User: A phenylalanine on a loop, just past a largely hydrophobic strand, marks a site on serine acetyltransferase from Enterobacter wuhouensis.

The target is: MSSLNRKYSIDINPMARIGAGMKIVHFSCIVMRGHTVIGKNAVIRQGVTIGARRDEDTGFTTIGDNVEIGANSCILGDINVGHNVTIGALTFINKDIPDNSVVYSSKEMFIRSK

The starting minibinder is: QEVRIKSSEKIYLINQAFKIMIEDSGVSPDGEFTYDEEDGNTVIRLSDEDGVERMTAVIDSDGVLDIKDLN

How are its mutants judged?

Model: Structures and outcomes alike are computed, with nothing measured in a lab. Each binder mutant is compared with the working design, the best so far.

User: Binder Ile11, in the first helix, has no reliable contacts, since the starting design cannot be placed confidently. Is predicted binding weaker or stronger with I11M?

Model: Stronger. Met11 rests against target Ile12 and Pro14, where its flexible, nonpolar chain may help the helix settle. I11M is kept.

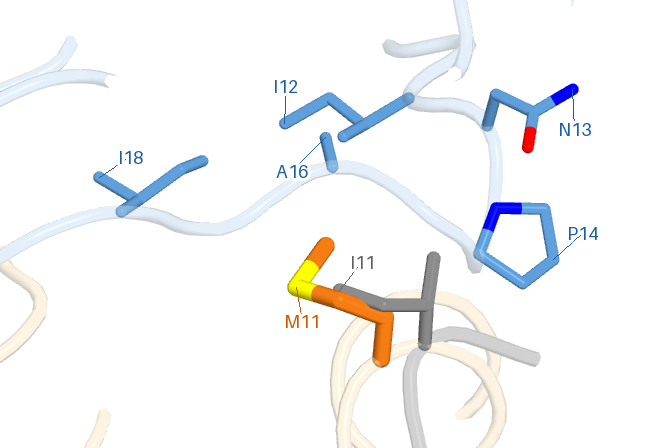
I11M is shown with the old side chain gray, the new one orange, and target residues including Ile12 and Pro14 blue. The close-ups each come from a single predicted structure, whose polar contacts are dashed; only those that persist from model to model count as bonds in the text.

User: Binder Glu37, in the second strand, touches target Ala20. Does E37R reduce predicted affinity?

Model: Yes, it reduces it. Arginine still touches that alanine, and binder Ile22 gains contact with target Ile10, so the contacts don't explain the loss.

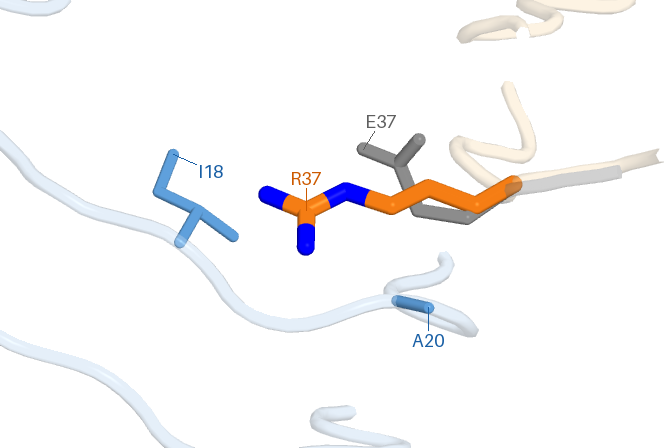
E37R is shown beside target Ile18 and Ala20.

User: Binder Gly31, in a loop, shares a backbone hydrogen bond with target His26. Say whether G31M raises modelled binding.

Model: It doesn't; it lowers it. The binder's placement becomes uncertain, perhaps because this loop needs glycine's backbone freedom.

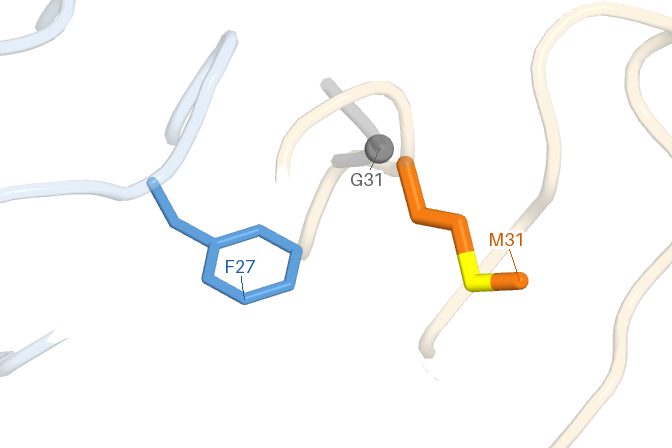
G31M is shown near target Phe27.

User: In the second strand, binder Phe33 lies against target Ile10 and Phe27 and pairs backbones with target Ile24. Is F33Y predicted to bind more weakly or more strongly?

Model: More weakly. No dependable arrangement emerges. The added hydroxyl probably suits these nonpolar neighbors poorly.

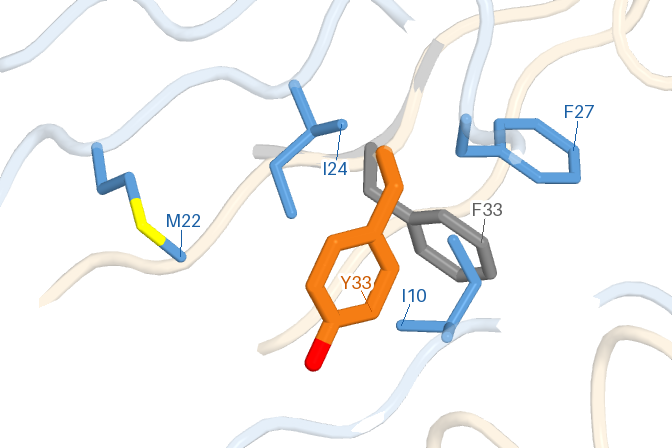
F33Y is shown among target Ile10, Ile24 and Phe27.

User: Binder Met11 touches target Ile12 and Pro14. Does M11L reduce expected affinity?

Model: Yes, sharply. The binder no longer docks convincingly. Leucine is also hydrophobic, so shape seems to matter here.

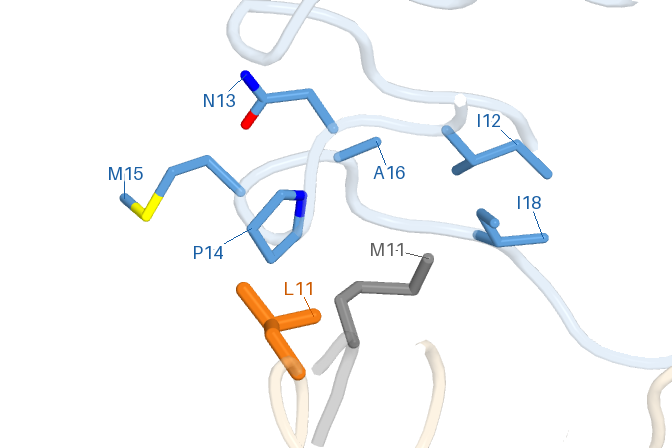
M11L is shown beside target Ile12 and Pro14.

User: Binder Tyr35, in the second strand, contacts target Ile18, Gly19, Ala20 and Met22. It hydrogen-bonds to the target's Ile18 backbone and pairs backbones with its Gly21 and Met22. Binder Met11 touches target Ile12 and Pro14, while binder Val58, in the fourth strand, has no consistent contact. Say whether M11G, Y35V and V58I together raise predicted binding.

Model: They don't; they lower it. Gly11 only grazes target Pro14 and Ala16, Val35 retains just the backbone pairing and target Met22 contact, and Ile58 stays uninvolved. Binder Asn15 loses its hold on target Ile12, though binder Tyr12 and Phe18 gain contacts. Lost methionine packing may contribute, but no substitution is isolated.

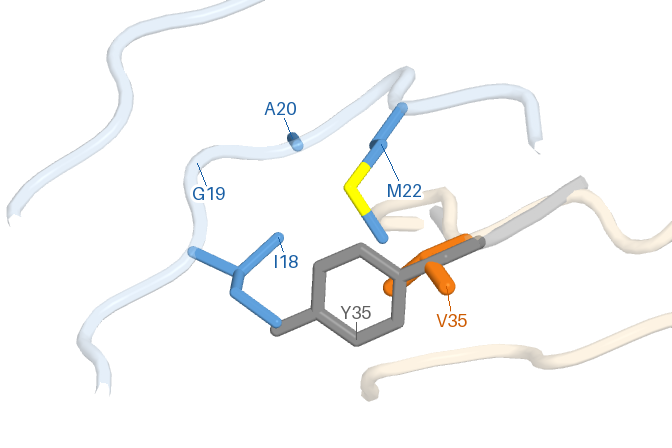
Y35V is shown beside target Ile18 and Met22.

User: Starting from those same Met11 and Tyr35 contacts, is modelled binding weaker or stronger with M11I plus Y35F?

Model: Far weaker. The binder has no reliable placement, and either substitution could be responsible.

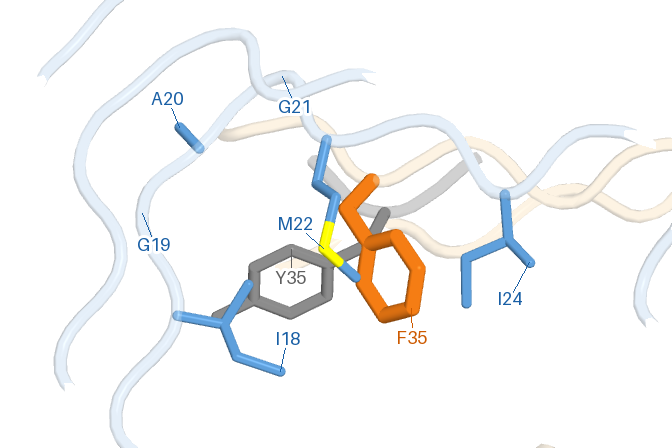
Y35F is shown with target Ile18, Met22 and Ile24.

User: Does Y35F alone, removing the hydroxyl that bonds to target Ile18, reduce predicted affinity?

Model: Yes, though less than the pair does, suggesting that M11I adds to that loss. Phe35 keeps the backbone pairing and most packing, but loses the Ile18 bond and Ala20 contact on the target. Whether those losses cause the drop is unclear.

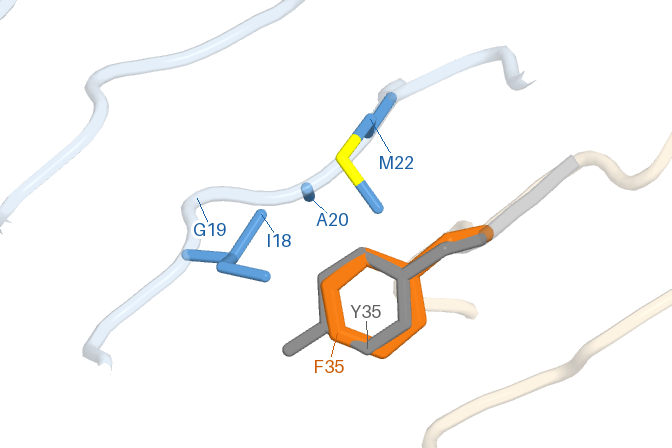
Y35F is shown beside target Ile18, Gly19, Ala20 and Met22.

User: Say whether Y35L, replacing that same tyrosine's whole ring, raises computed binding.

Model: It doesn't; binding is about flat, and tyrosine stays. Leu35 keeps the backbone pairing and touches target Ile18 and Met22. Apparently neither ring nor hydroxyl is essential, leaving phenylalanine's result unexplained.

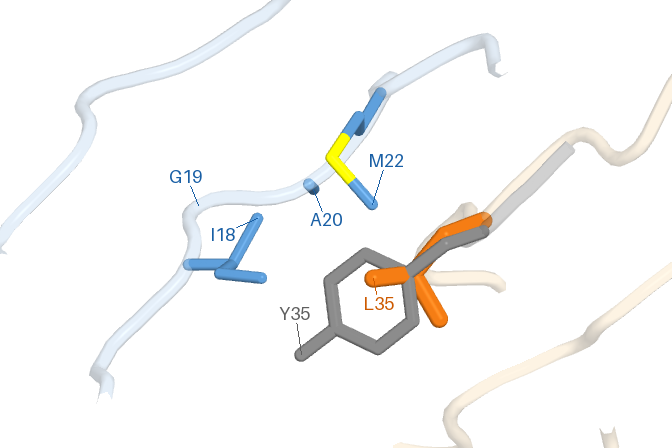
Y35L is shown beside target Ile18 and Met22.

User: Binder Glu9, in a loop, has no lasting target contact. Is predicted binding weaker or stronger with E9N?

Model: Stronger. Asn9 hydrogen-bonds to the backbone of target Pro14. Its amide can donate a hydrogen bond where a carboxylate cannot, which probably helps. E9N joins the working design.

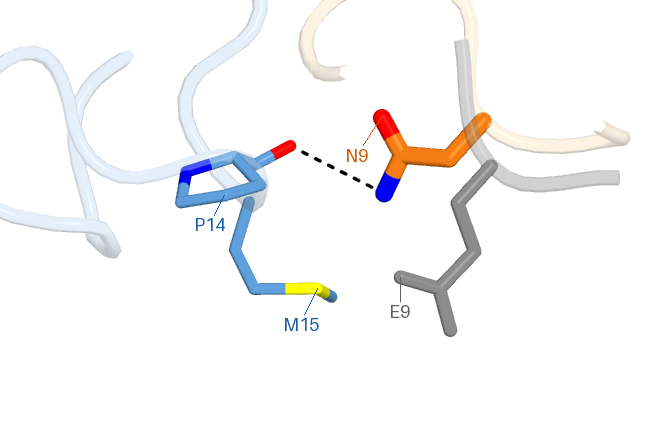
E9N is shown beside target Pro14 and Met15.

User: The binder's loop residue Pro29 touches target Tyr8 and pairs backbones with target Phe27, which binder Phe33 also contacts. Does P29W with F33M reduce expected affinity?

Model: Yes, it reduces it. Trp29 adds contacts with target His26 and Ser28, and Met33 still meets target Ile24 and Phe27, but binder Asp30 loses its backbone hydrogen bond to target His26. A disturbed loop or the missing phenyl ring could be responsible.

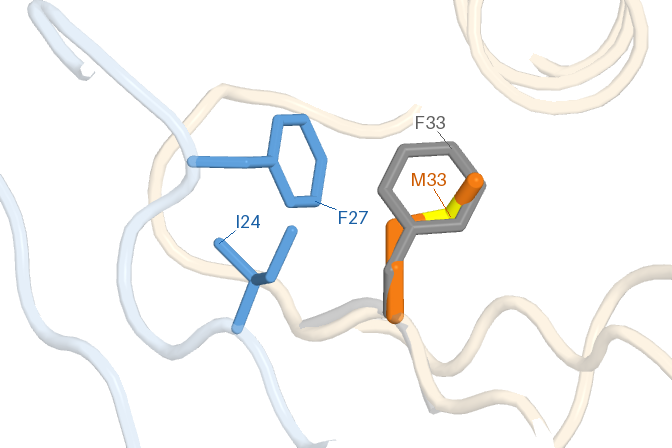
F33M is shown beside target Ile24 and Phe27.

User: Binder Glu32, in the second strand, lies against target Lys23 and Val25, forming a salt bridge with the lysine. Binder Tyr35 still spans target Ile18 to Met22. Say whether E32M with Y35V raises predicted binding.

Model: It does, and both are kept. Met32 retains both neighbors without the salt bridge, while Val35 keeps the backbone pairing and target Met22 contact. Methionine may suit the nonpolar parts of its neighbors, and valine favors strands, but neither earns separate credit. Binder Glu23 also reaches target Arg6.

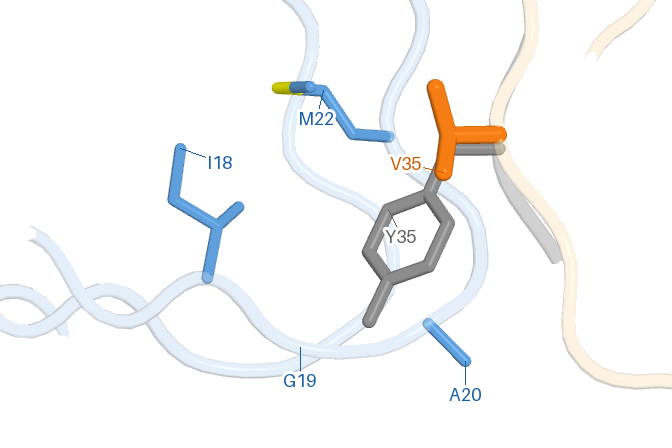
Y35V is shown with target Ile18, Ala20 and Met22.

User: Binder Tyr12, in the first helix, brushes target Pro14; binder Pro29 meets target Phe27; and binder Met32 covers target Lys23 and Val25. Is modelled binding weaker or stronger with Y12L, P29D and M32S?

Model: Weaker. Leu12 remains marginal, and Asp29 keeps its contacts and adds target Ser28. Ser32 only skims the target strand, and binder Val27 loses target Phe27. Thinner packing is a plausible cause, though the substitutions cannot be separated.

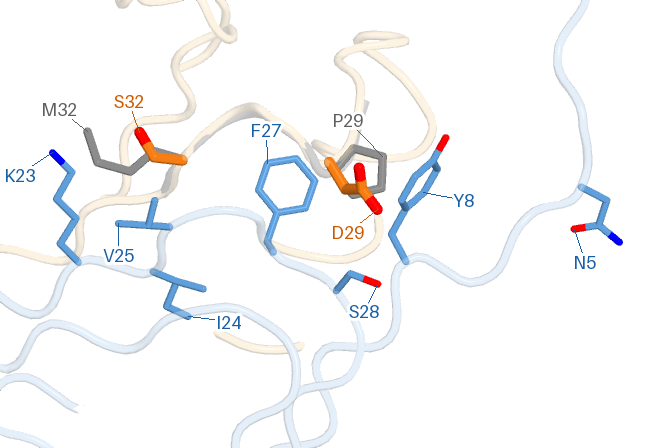
P29D and M32S are shown with target Lys23, Val25, Phe27 and Ser28.

User: Binder Val35 pairs with the target strand and touches its Met22. Does V35W reduce predicted affinity?

Model: No, it leaves it about as is, so valine stays. Trp35 additionally reaches target Ile18 and Ile24, and binder Asp36 bonds to target Gly21, while the target Arg6 contact disappears. Extra bulk here seems to offer little.

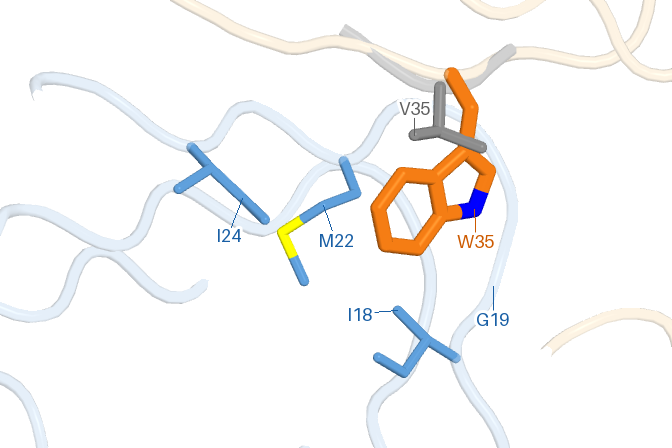
V35W is shown among target Ile18, Met22 and Ile24.

User: Binder Phe18, in the first helix, sits against target Ile10 and Ile24. Say whether F18Y raises expected binding.

Model: It doesn't; it lowers it greatly. Tyr18 touches the same isoleucines, probably burying a hydroxyl without a partner. Binder Glu23 and Val35 also lose their packing with target Arg6 and Met22, respectively.

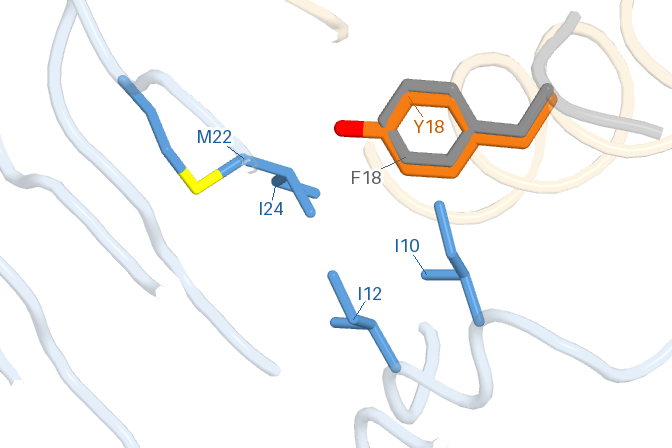
F18Y is shown beside target Ile10 and Ile24.

User: Binder Met11 now touches target Ile12, Pro14 and Ile18. Is predicted binding weaker or stronger with M11I?

Model: Neither, and methionine stays. Ile11 touches the same residues, although packing elsewhere with target Arg6 and Met22 lapses. Methionine's earlier advantage may fade once other positions support the interface.

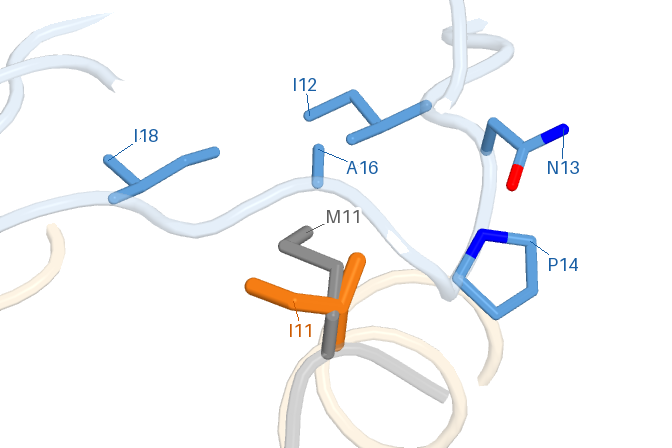
M11I is shown with target Ile12, Pro14 and Ile18.

User: Binder Ile22, in the first helix, touches target Phe27, and binder Phe33 touches target Ile10 and Phe27. Does I22Q with F33I reduce computed affinity?

Model: Yes, severely. Gln22 adds contacts, including hydrogen bonds to target Ser9 and Ile10, but Ile33 misses target Ile10 and binder Val27 loses target Phe27. The new polar contacts probably cannot repay a disrupted hydrophobic cluster, though neither substitution is isolated.

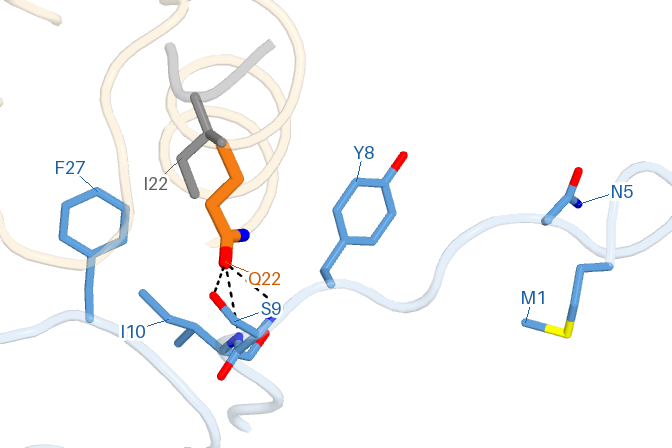
I22Q is shown among target Tyr8, Ser9, Ile10 and Phe27.

User: Binder Glu2, in the first strand, has no consistent contact; binder Phe18 meets target Ile10 and Ile24; and the loop backbone at binder Asp30 bonds to target His26. Say whether E2S, F18M and D30Q raise predicted binding.

Model: They do, and all are kept. Ser2 stays uninvolved, Met18 retains both isoleucines, and Gln30 only grazes the histidine. Flexible methionine may fit better, but the contacts neither explain the gain nor assign it.

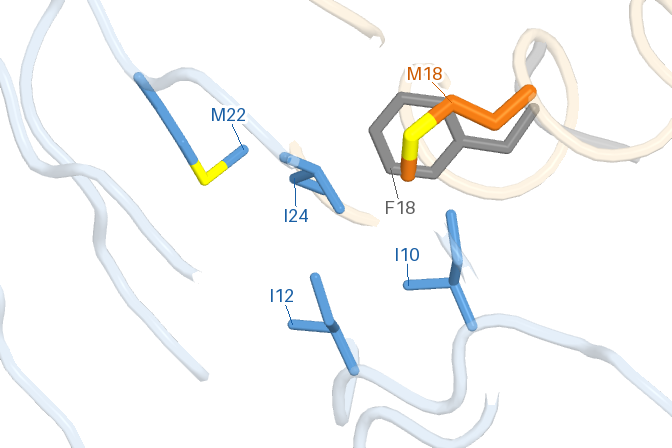
F18M is shown beside target Ile10 and Ile24.

User: Which design is best overall?

Model: The one carrying E2S, E9N, I11M, F18M, D30Q, E32M and Y35V, predicted to be far better than the start, with a confidently modelled interface.

Its sequence is: QSVRIKSSNKMYLINQAMKIMIEDSGVSPQGMFTVDEEDGNTVIRLSDEDGVERMTAVIDSDGVLDIKDLN

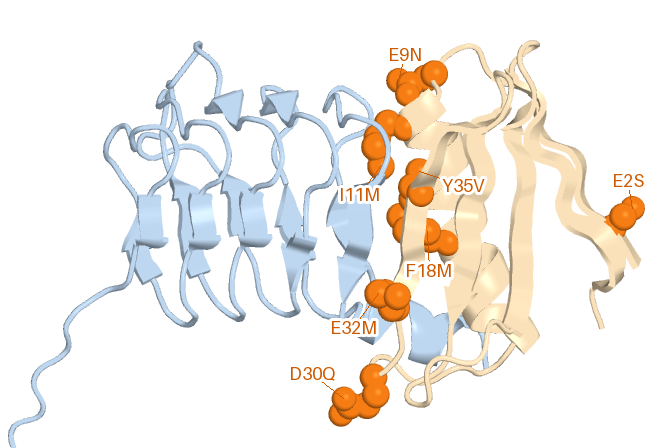
The whole final complex shows the target pale blue and the binder pale orange, with side chains that differ from the start as orange spheres.

User: What does this target want from a binder?

Model: The predictions favor backbone pairing from binder Pro29, Gly31, Phe33 and Val35 along target Gly21 to Phe27, plus amides at binder Asn9 and Asn15 that bond to the backbones of target Pro14 and Ile12.

Around these bonds they favor nonpolar packing: binder Met11 against target Ile12 and Pro14, binder Met18 against target Ile10 and Ile24, binder Met32 over target Lys23 and Val25, and binder Ile22, Val27, Phe33 and Leu46 around target Phe27. Binder position 35 accepts several sizes, although phenylalanine fares worse than tyrosine.

In the binder, the predictions disfavor tyrosine at 18 or 33, leucine at 11, methionine at 31 and arginine at 37. Extra contacts alone do not ensure better predicted binding.